A flat, mostly β-stranded protein surface gives an antibody few deep pockets to fill. This one sets greasy leucine, isoleucine and valine side chains among polar and acidic ones, so a binder has to bury carbon in some places and answer negative charge in others, all with one set of loops.

The target is ribosome hibernation promoting factor from a member of the Planctomycetota, a protein whose family helps idle ribosomes when growth slows; the chain shown may be only one domain of it. The binder is an antibody Fv, a heavy-chain and a light-chain variable domain, and each chain is numbered sequentially from its first residue. Every structure and every outcome described here is a computer prediction, and none has been measured.

Target sequence: MQFNISARHMDLTPAIEEYARRKGEKLLRHFDRIQQVDILIDKQKNGYKVEILTDVEHHQPFVASMTEHDLYACIDLTIDKSIRQLSDHKSRLRDNKHSHTSGSHPHEAA

Starting antibody: VH: EVQLVESGPALVKPTQTLTLTCSFSGFSLNNLLLGISWIRQPPGKALEWLALILFLVTFDYITYSSSLKTRLTISKDTSKSQVVLTMTNMDPVDTATYYCARGDRRGRGLRNAFDLWGRGTLVTVSS VL: QPVLTQPPSASGTPGQRVTISCSGSSSDFRLQNVSWYQQVPGTAPKLLIYGGSNRLSGVPDRFSGSKSATSASLAISGLQSEDEADYYCAANLKSNPFAAVFGGGTKLTVL

In the starting model, the second heavy-chain CDR lies along the target's strands. Heavy-chain Leu56 packs against target Leu40, Glu51 and Leu53, while heavy-chain Val57 and Thr58 make backbone hydrogen bonds there. Heavy-chain Phe59 and Tyr61 add aromatic surface. In the third heavy-chain CDR, Arg105 pairs with target Asp38 and Arg111 with target Asp55. The light chain covers the neighboring edge, with Arg30 and Asn33 near target Gln2, Pro97 on target Asn4, and Phe98 on target Asp38 and Leu40. This antibody is the first current lead.

The first variant changes heavy-chain glycine 109 to lysine, in the third CDR. Gly109 has no steady contact with the target, so the substitution adds a long, charged side chain where there was none. Computed binding goes down sharply, and the starting antibody remains the current lead. The model no longer settles on a reliable placement for the antibody, so there are no new contacts to interpret. One plausible reason is that this part of the loop has little tolerance for a bulky side chain in place of glycine's single hydrogen.

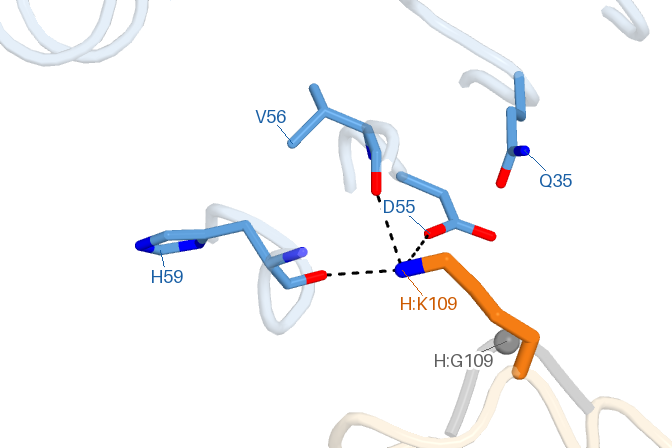
Heavy-chain glycine 109 to lysine, with target Gln35, Asp55, Val56 and His59; the old side chain is gray, the new one orange and the target's residues blue. In every panel, a dashed line is a polar contact in that particular model; only those that persist from model to model count as bonds in the text.

One position earlier in the same loop, the next variant changes heavy-chain arginine 108 to proline. Arg108 also lacks a steady target contact, despite its charge. The substitution is predicted to strengthen binding, and this variant becomes the current lead. Pro108 makes no steady contact of its own, and light-chain Arg30 stops packing on target Gln2, so the contacts do not explain the gain. Proline is more rigid than arginine, and a better-held loop is a possible cause, though only a guess.

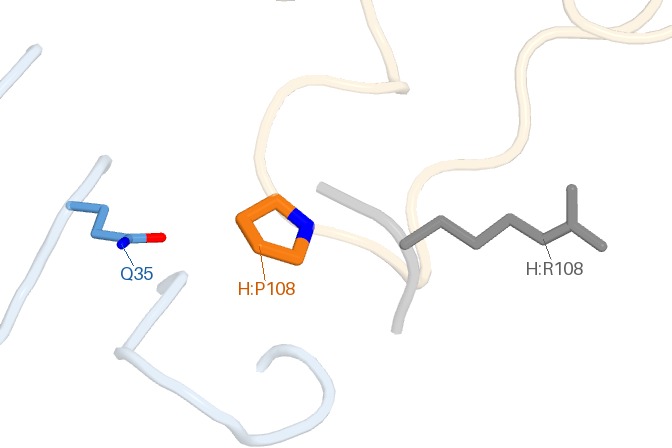
Heavy-chain arginine 108 to proline, near target Gln35, with the old binder laid onto the new pose.

Attention moves to the second heavy-chain CDR, where valine 57 becomes isoleucine. Val57 packs against target Glu51 and also hydrogen-bonds to it through its backbone. The change adds just one carbon and keeps the side chain greasy. Even so, the variant ranks far lower than the current lead, which stays in place. No dependable pose emerges. Since the two side chains are so alike in character, the likeliest difference is size: there may be no room here for the extra carbon.

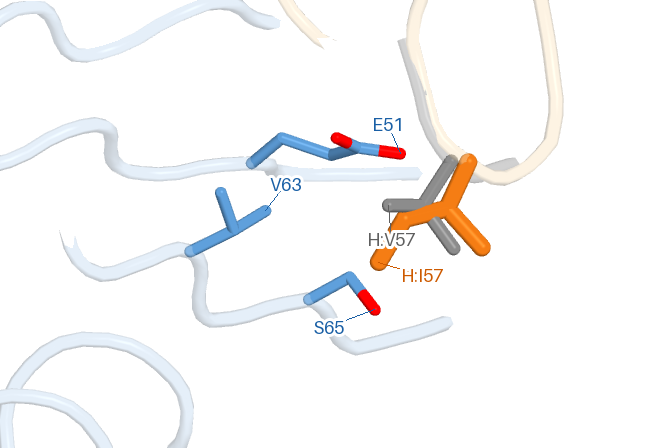
Heavy-chain valine 57 to isoleucine, laid onto the earlier design's pose, with target Glu51, Val63 and Ser65.

On the light chain, proline 97 in the third CDR becomes leucine. Pro97 packs against target Asn4. The substitution is predicted to be strongly deleterious, and the current lead is unchanged. Leu97 still reaches target Asn4 and adds target Gln36; heavy-chain Tyr61 gains a hydrogen bond to target Ser6, and light-chain Arg30 now packs on target Gln2 and hydrogen-bonds to target Gln36. Against this, Arg30 loses its hydrogen bond to target Asn4, and heavy-chain Arg105 loses its salt bridges with target Asp38 and Asp55. Losing those charge pairs probably outweighs the added local contacts.

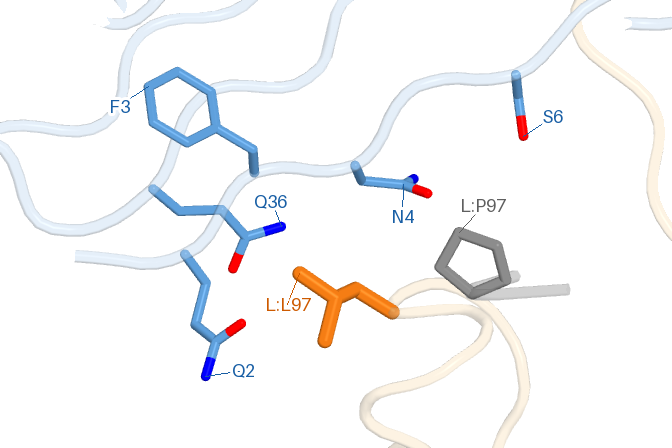
Light-chain proline 97 to leucine, with target Gln2, Phe3, Asn4, Ser6 and Gln36.

Those salt bridges belong to the position altered next: heavy-chain arginine 105 to histidine, in the third CDR. In the current lead, Arg105 bridges both target Asp38 and target Asp55. The histidine variant is predicted to bind more weakly, so arginine is kept. His105 has only a marginal contact with target Pro61, and the antibody shifts on the surface. Heavy-chain Tyr61 picks up a hydrogen bond to target Ser6, while light-chain Arg30 loses its bond to target Asn4. Histidine is shorter than arginine and usually uncharged at neutral pH, which fits the loss of both salt bridges.

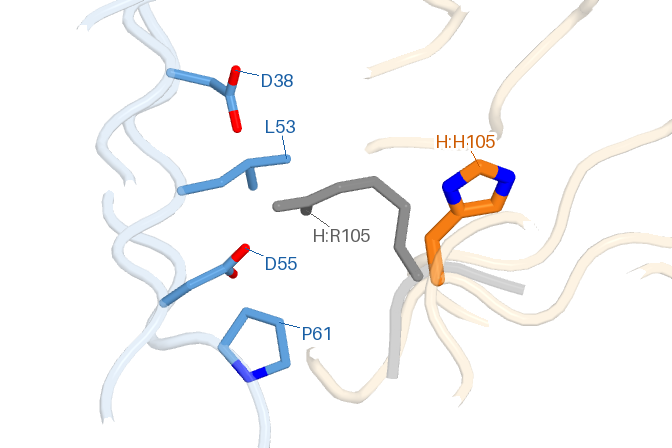
Heavy-chain arginine 105 to histidine, with target Asp38, Leu53, Asp55 and Pro61.

The same residue is then tried as a large aromatic, arginine 105 to tryptophan, which again puts the two salt bridges to target Asp38 and Asp55 at stake. Computed binding falls a long way, and the current lead holds. Trp105 grazes target Pro61 and does little else, and light-chain Arg30 again loses its hydrogen bond to target Asn4. Tryptophan has ample surface but no positive charge, so it cannot replace what arginine offers two aspartates.

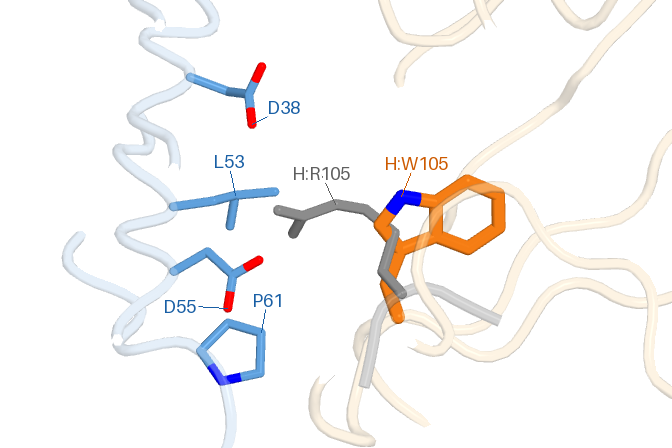
Heavy-chain arginine 105 to tryptophan, with target Asp38, Leu53, Asp55 and Pro61.

Back in the second heavy-chain CDR, leucine 56 becomes phenylalanine. Leu56 packs against target Leu40, Glu51 and Leu53, in one of the greasier parts of the interface. The variant is predicted to bind far more weakly, and leucine stays in the current lead. The model finds no trustworthy pose. Phenylalanine is also hydrophobic, so greasiness alone does not seem to be enough; its larger, flat ring may not fit the space leucine occupies.

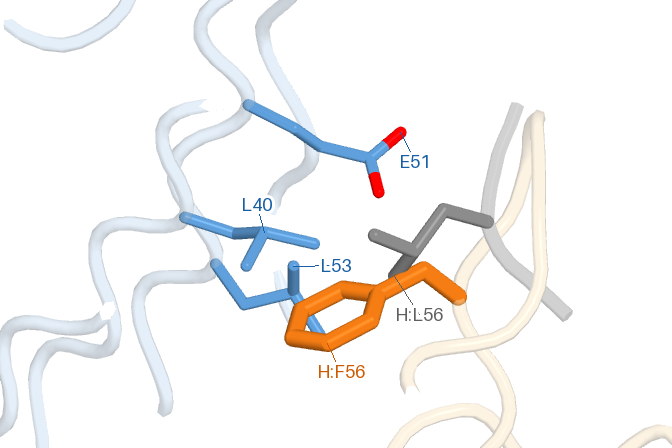
Heavy-chain leucine 56 to phenylalanine, with target Leu40, Glu51 and Leu53.

A gentler change at that position is leucine 56 to methionine, which is hydrophobic and close to leucine in size. The residue being replaced has the same three target neighbors, Leu40, Glu51 and Leu53. This substitution, too, is predicted to be severely deleterious, and the current lead does not change. Once more the antibody has no reliable placement. Methionine's side chain is unbranched and more flexible, so shape, rather than bulk, may be what is lost.

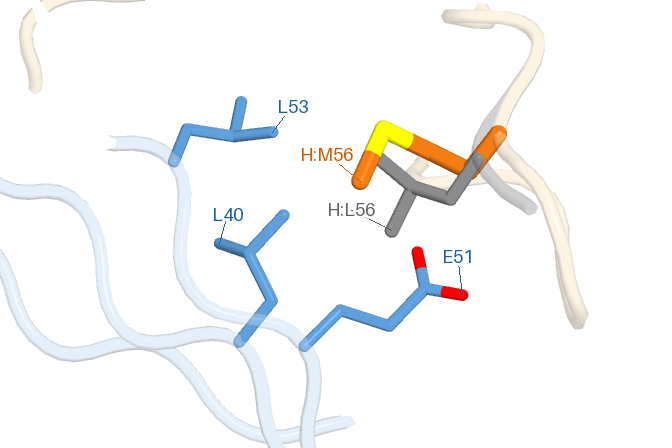
Heavy-chain leucine 56 to methionine, with target Leu40, Glu51 and Leu53.

The next variant changes light-chain asparagine 33 to tyrosine, in the first CDR. Asn33 hydrogen-bonds to target Gln2. With tyrosine there, computed binding goes up, and the variant becomes the current lead. Tyr33 packs against target Gln2 instead of hydrogen-bonding to it, and heavy-chain Asn112 gains a hydrogen bond to target Gln36. The likely benefit is the broader surface of an aromatic ring, although the new heavy-chain bond may contribute as well.

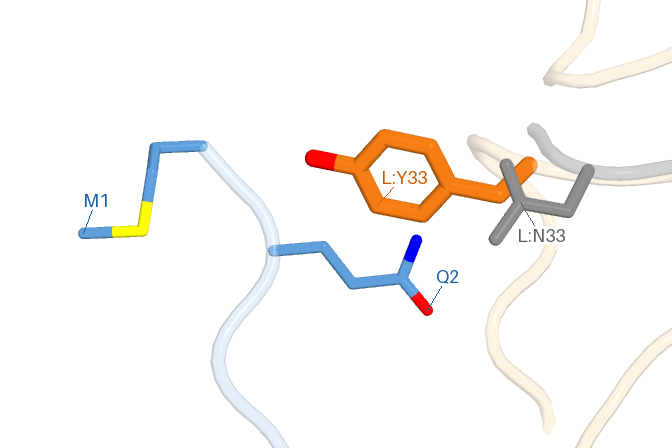
Light-chain asparagine 33 to tyrosine, with target Met1 and Gln2.

With Pro108 and Tyr33 both in place, heavy-chain valine 57 to isoleucine is tried on the new background. Val57 still packs against target Glu51 and holds its backbone hydrogen bond there. The variant again ranks far below the current lead, which is retained. No confident arrangement of the complex appears, and the extra carbon remains the simplest suspect.

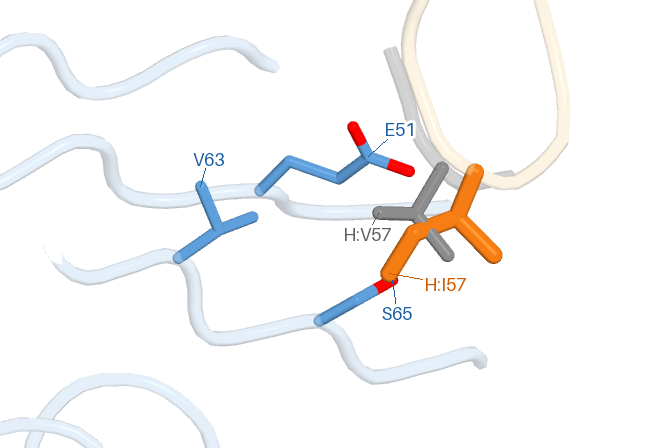
Heavy-chain valine 57 to isoleucine on the newer background, with target Glu51, Val63 and Ser65.

Next door, heavy-chain threonine 58 becomes serine. Thr58 makes backbone hydrogen bonds to target Lys49 and Glu51, and its side chain also hydrogen-bonds to Glu51. The substitution is predicted to be beneficial, and the serine variant takes over as the current lead. Ser58 keeps every one of those bonds, so the listed contacts do not show where the gain comes from. Serine retains the hydroxyl and drops a methyl group, and a slightly easier fit is one possibility.

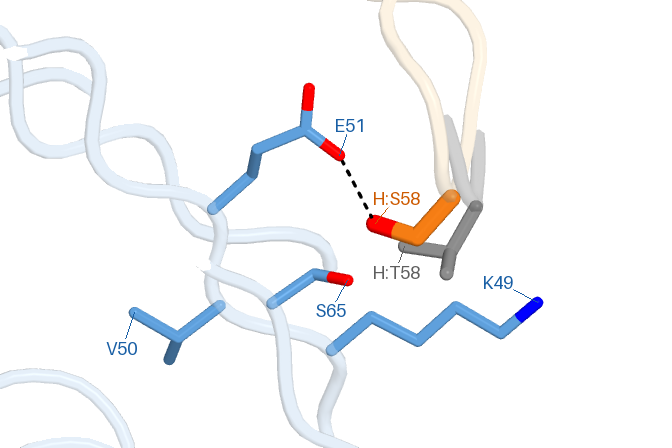
Heavy-chain threonine 58 to serine, with target Lys49, Val50, Glu51 and Ser65.

Heavy-chain leucine 56 is now changed to isoleucine, which has the same atoms arranged with a different branch point. In the current lead, Leu56 packs against target Leu40 and Glu51. Predicted binding drops steeply, and the lead stands. The pose is lost here too. Because size and greasiness are matched, the position of the branch is the likely problem.

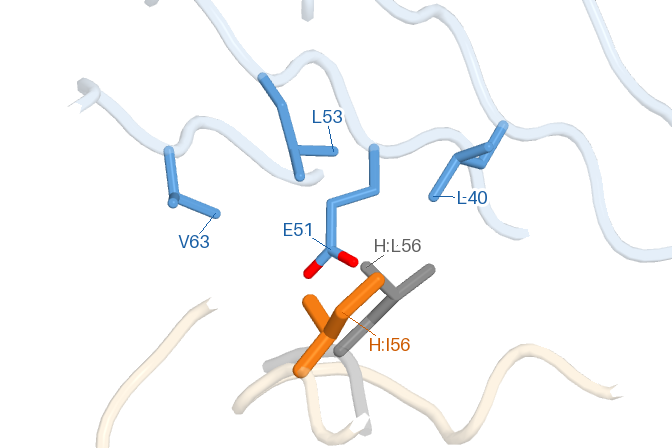
Heavy-chain leucine 56 to isoleucine, with target Leu40, Glu51, Leu53 and Val63.

Valine 57 to isoleucine is also tested beside the new Ser58. Val57 now packs against target Val63 as well as Glu51, and its backbone bond to Glu51 persists. The variant is predicted to bind much more weakly than the current lead, which keeps its valine. No reliable pose is found, so the smaller neighbor at 58 does not appear to make room for isoleucine.

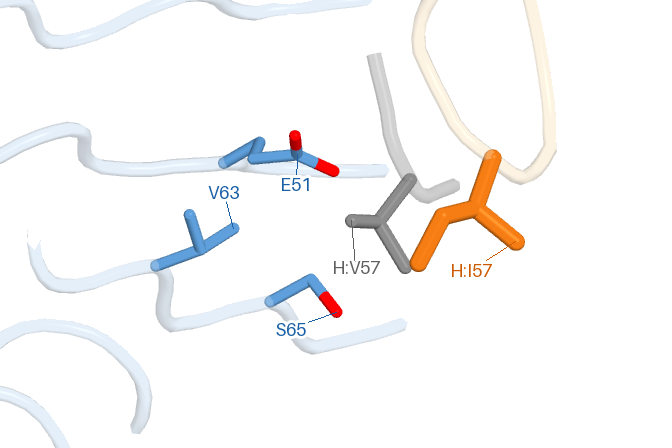
Heavy-chain valine 57 to isoleucine beside Ser58, laid onto the earlier design's pose, with target Glu51, Val63 and Ser65.

The last variant changes light-chain glutamine 32 to proline, in the first CDR beside Tyr33. Gln32 has no steady contact with the target. The variant ranks lower than the current lead, which therefore carries through. Pro32 does not touch the target either; light-chain Arg30 gains packing on target Gln2, while light-chain Phe98 loses its packing on target Ser6. These small exchanges do not clearly explain the result, though proline's rigidity may disturb the loop.

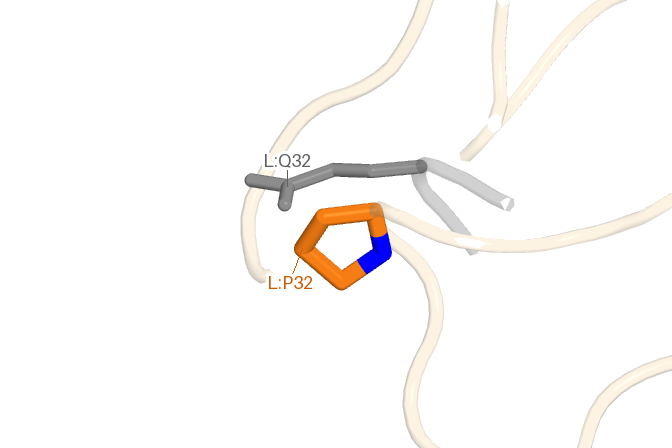
Light-chain glutamine 32 to proline; no target residue is close enough to be drawn.

The overall best design is thus the starting antibody with three substitutions: heavy-chain arginine 108 to proline, light-chain asparagine 33 to tyrosine, and heavy-chain threonine 58 to serine. It ranks far higher than the start in predicted binding, and its modelled interface is confident.

Final antibody: VH: EVQLVESGPALVKPTQTLTLTCSFSGFSLNNLLLGISWIRQPPGKALEWLALILFLVSFDYITYSSSLKTRLTISKDTSKSQVVLTMTNMDPVDTATYYCARGDRRGPGLRNAFDLWGRGTLVTVSS VL: QPVLTQPPSASGTPGQRVTISCSGSSSDFRLQYVSWYQQVPGTAPKLLIYGGSNRLSGVPDRFSGSKSATSASLAISGLQSEDEADYYCAANLKSNPFAAVFGGGTKLTVL

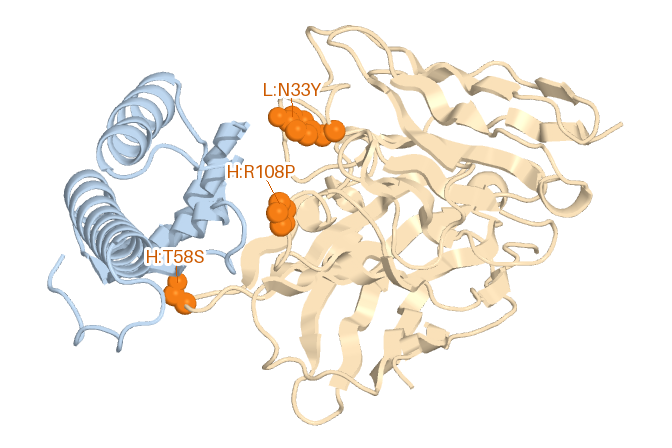
The whole final complex, target pale blue and binder pale orange, with the side chains that differ from the start as orange spheres.

What the predictions favor for this target is a closely fitted second heavy-chain CDR flanked by well-placed charge. Position 56 wants leucine itself: phenylalanine, methionine and isoleucine all fail there, so a hydrophobic side chain of the wrong shape is not a safe swap. Position 57 wants valine, since isoleucine fails on three backgrounds. Position 58 favors a small hydroxyl side chain, with serine ahead of threonine.

In the third heavy-chain CDR, position 105 needs arginine's long, positive side chain facing target Asp38, and in some models Asp55; neither histidine nor tryptophan stands in for it. Arg111 also pairs with these aspartates in the final model, but it was never varied, so its importance is only inferred. Proline suits position 108, where it packs on target Gln35 in the final model, and glycine is best left at 109, on the evidence of lysine alone.

On the light chain, an aromatic tyrosine at 33 suits target Gln2, and compact proline at 97 is preferred to leucine, which gains contacts nearby but coincides with lost salt bridges across the interface. Gln32 is better not replaced by proline, even though it touches nothing. The broader caution is to avoid adding bulk within the closely packed strand contacts, giving up positive charge opposite the aspartates, or judging a substitution only by the contacts it gains.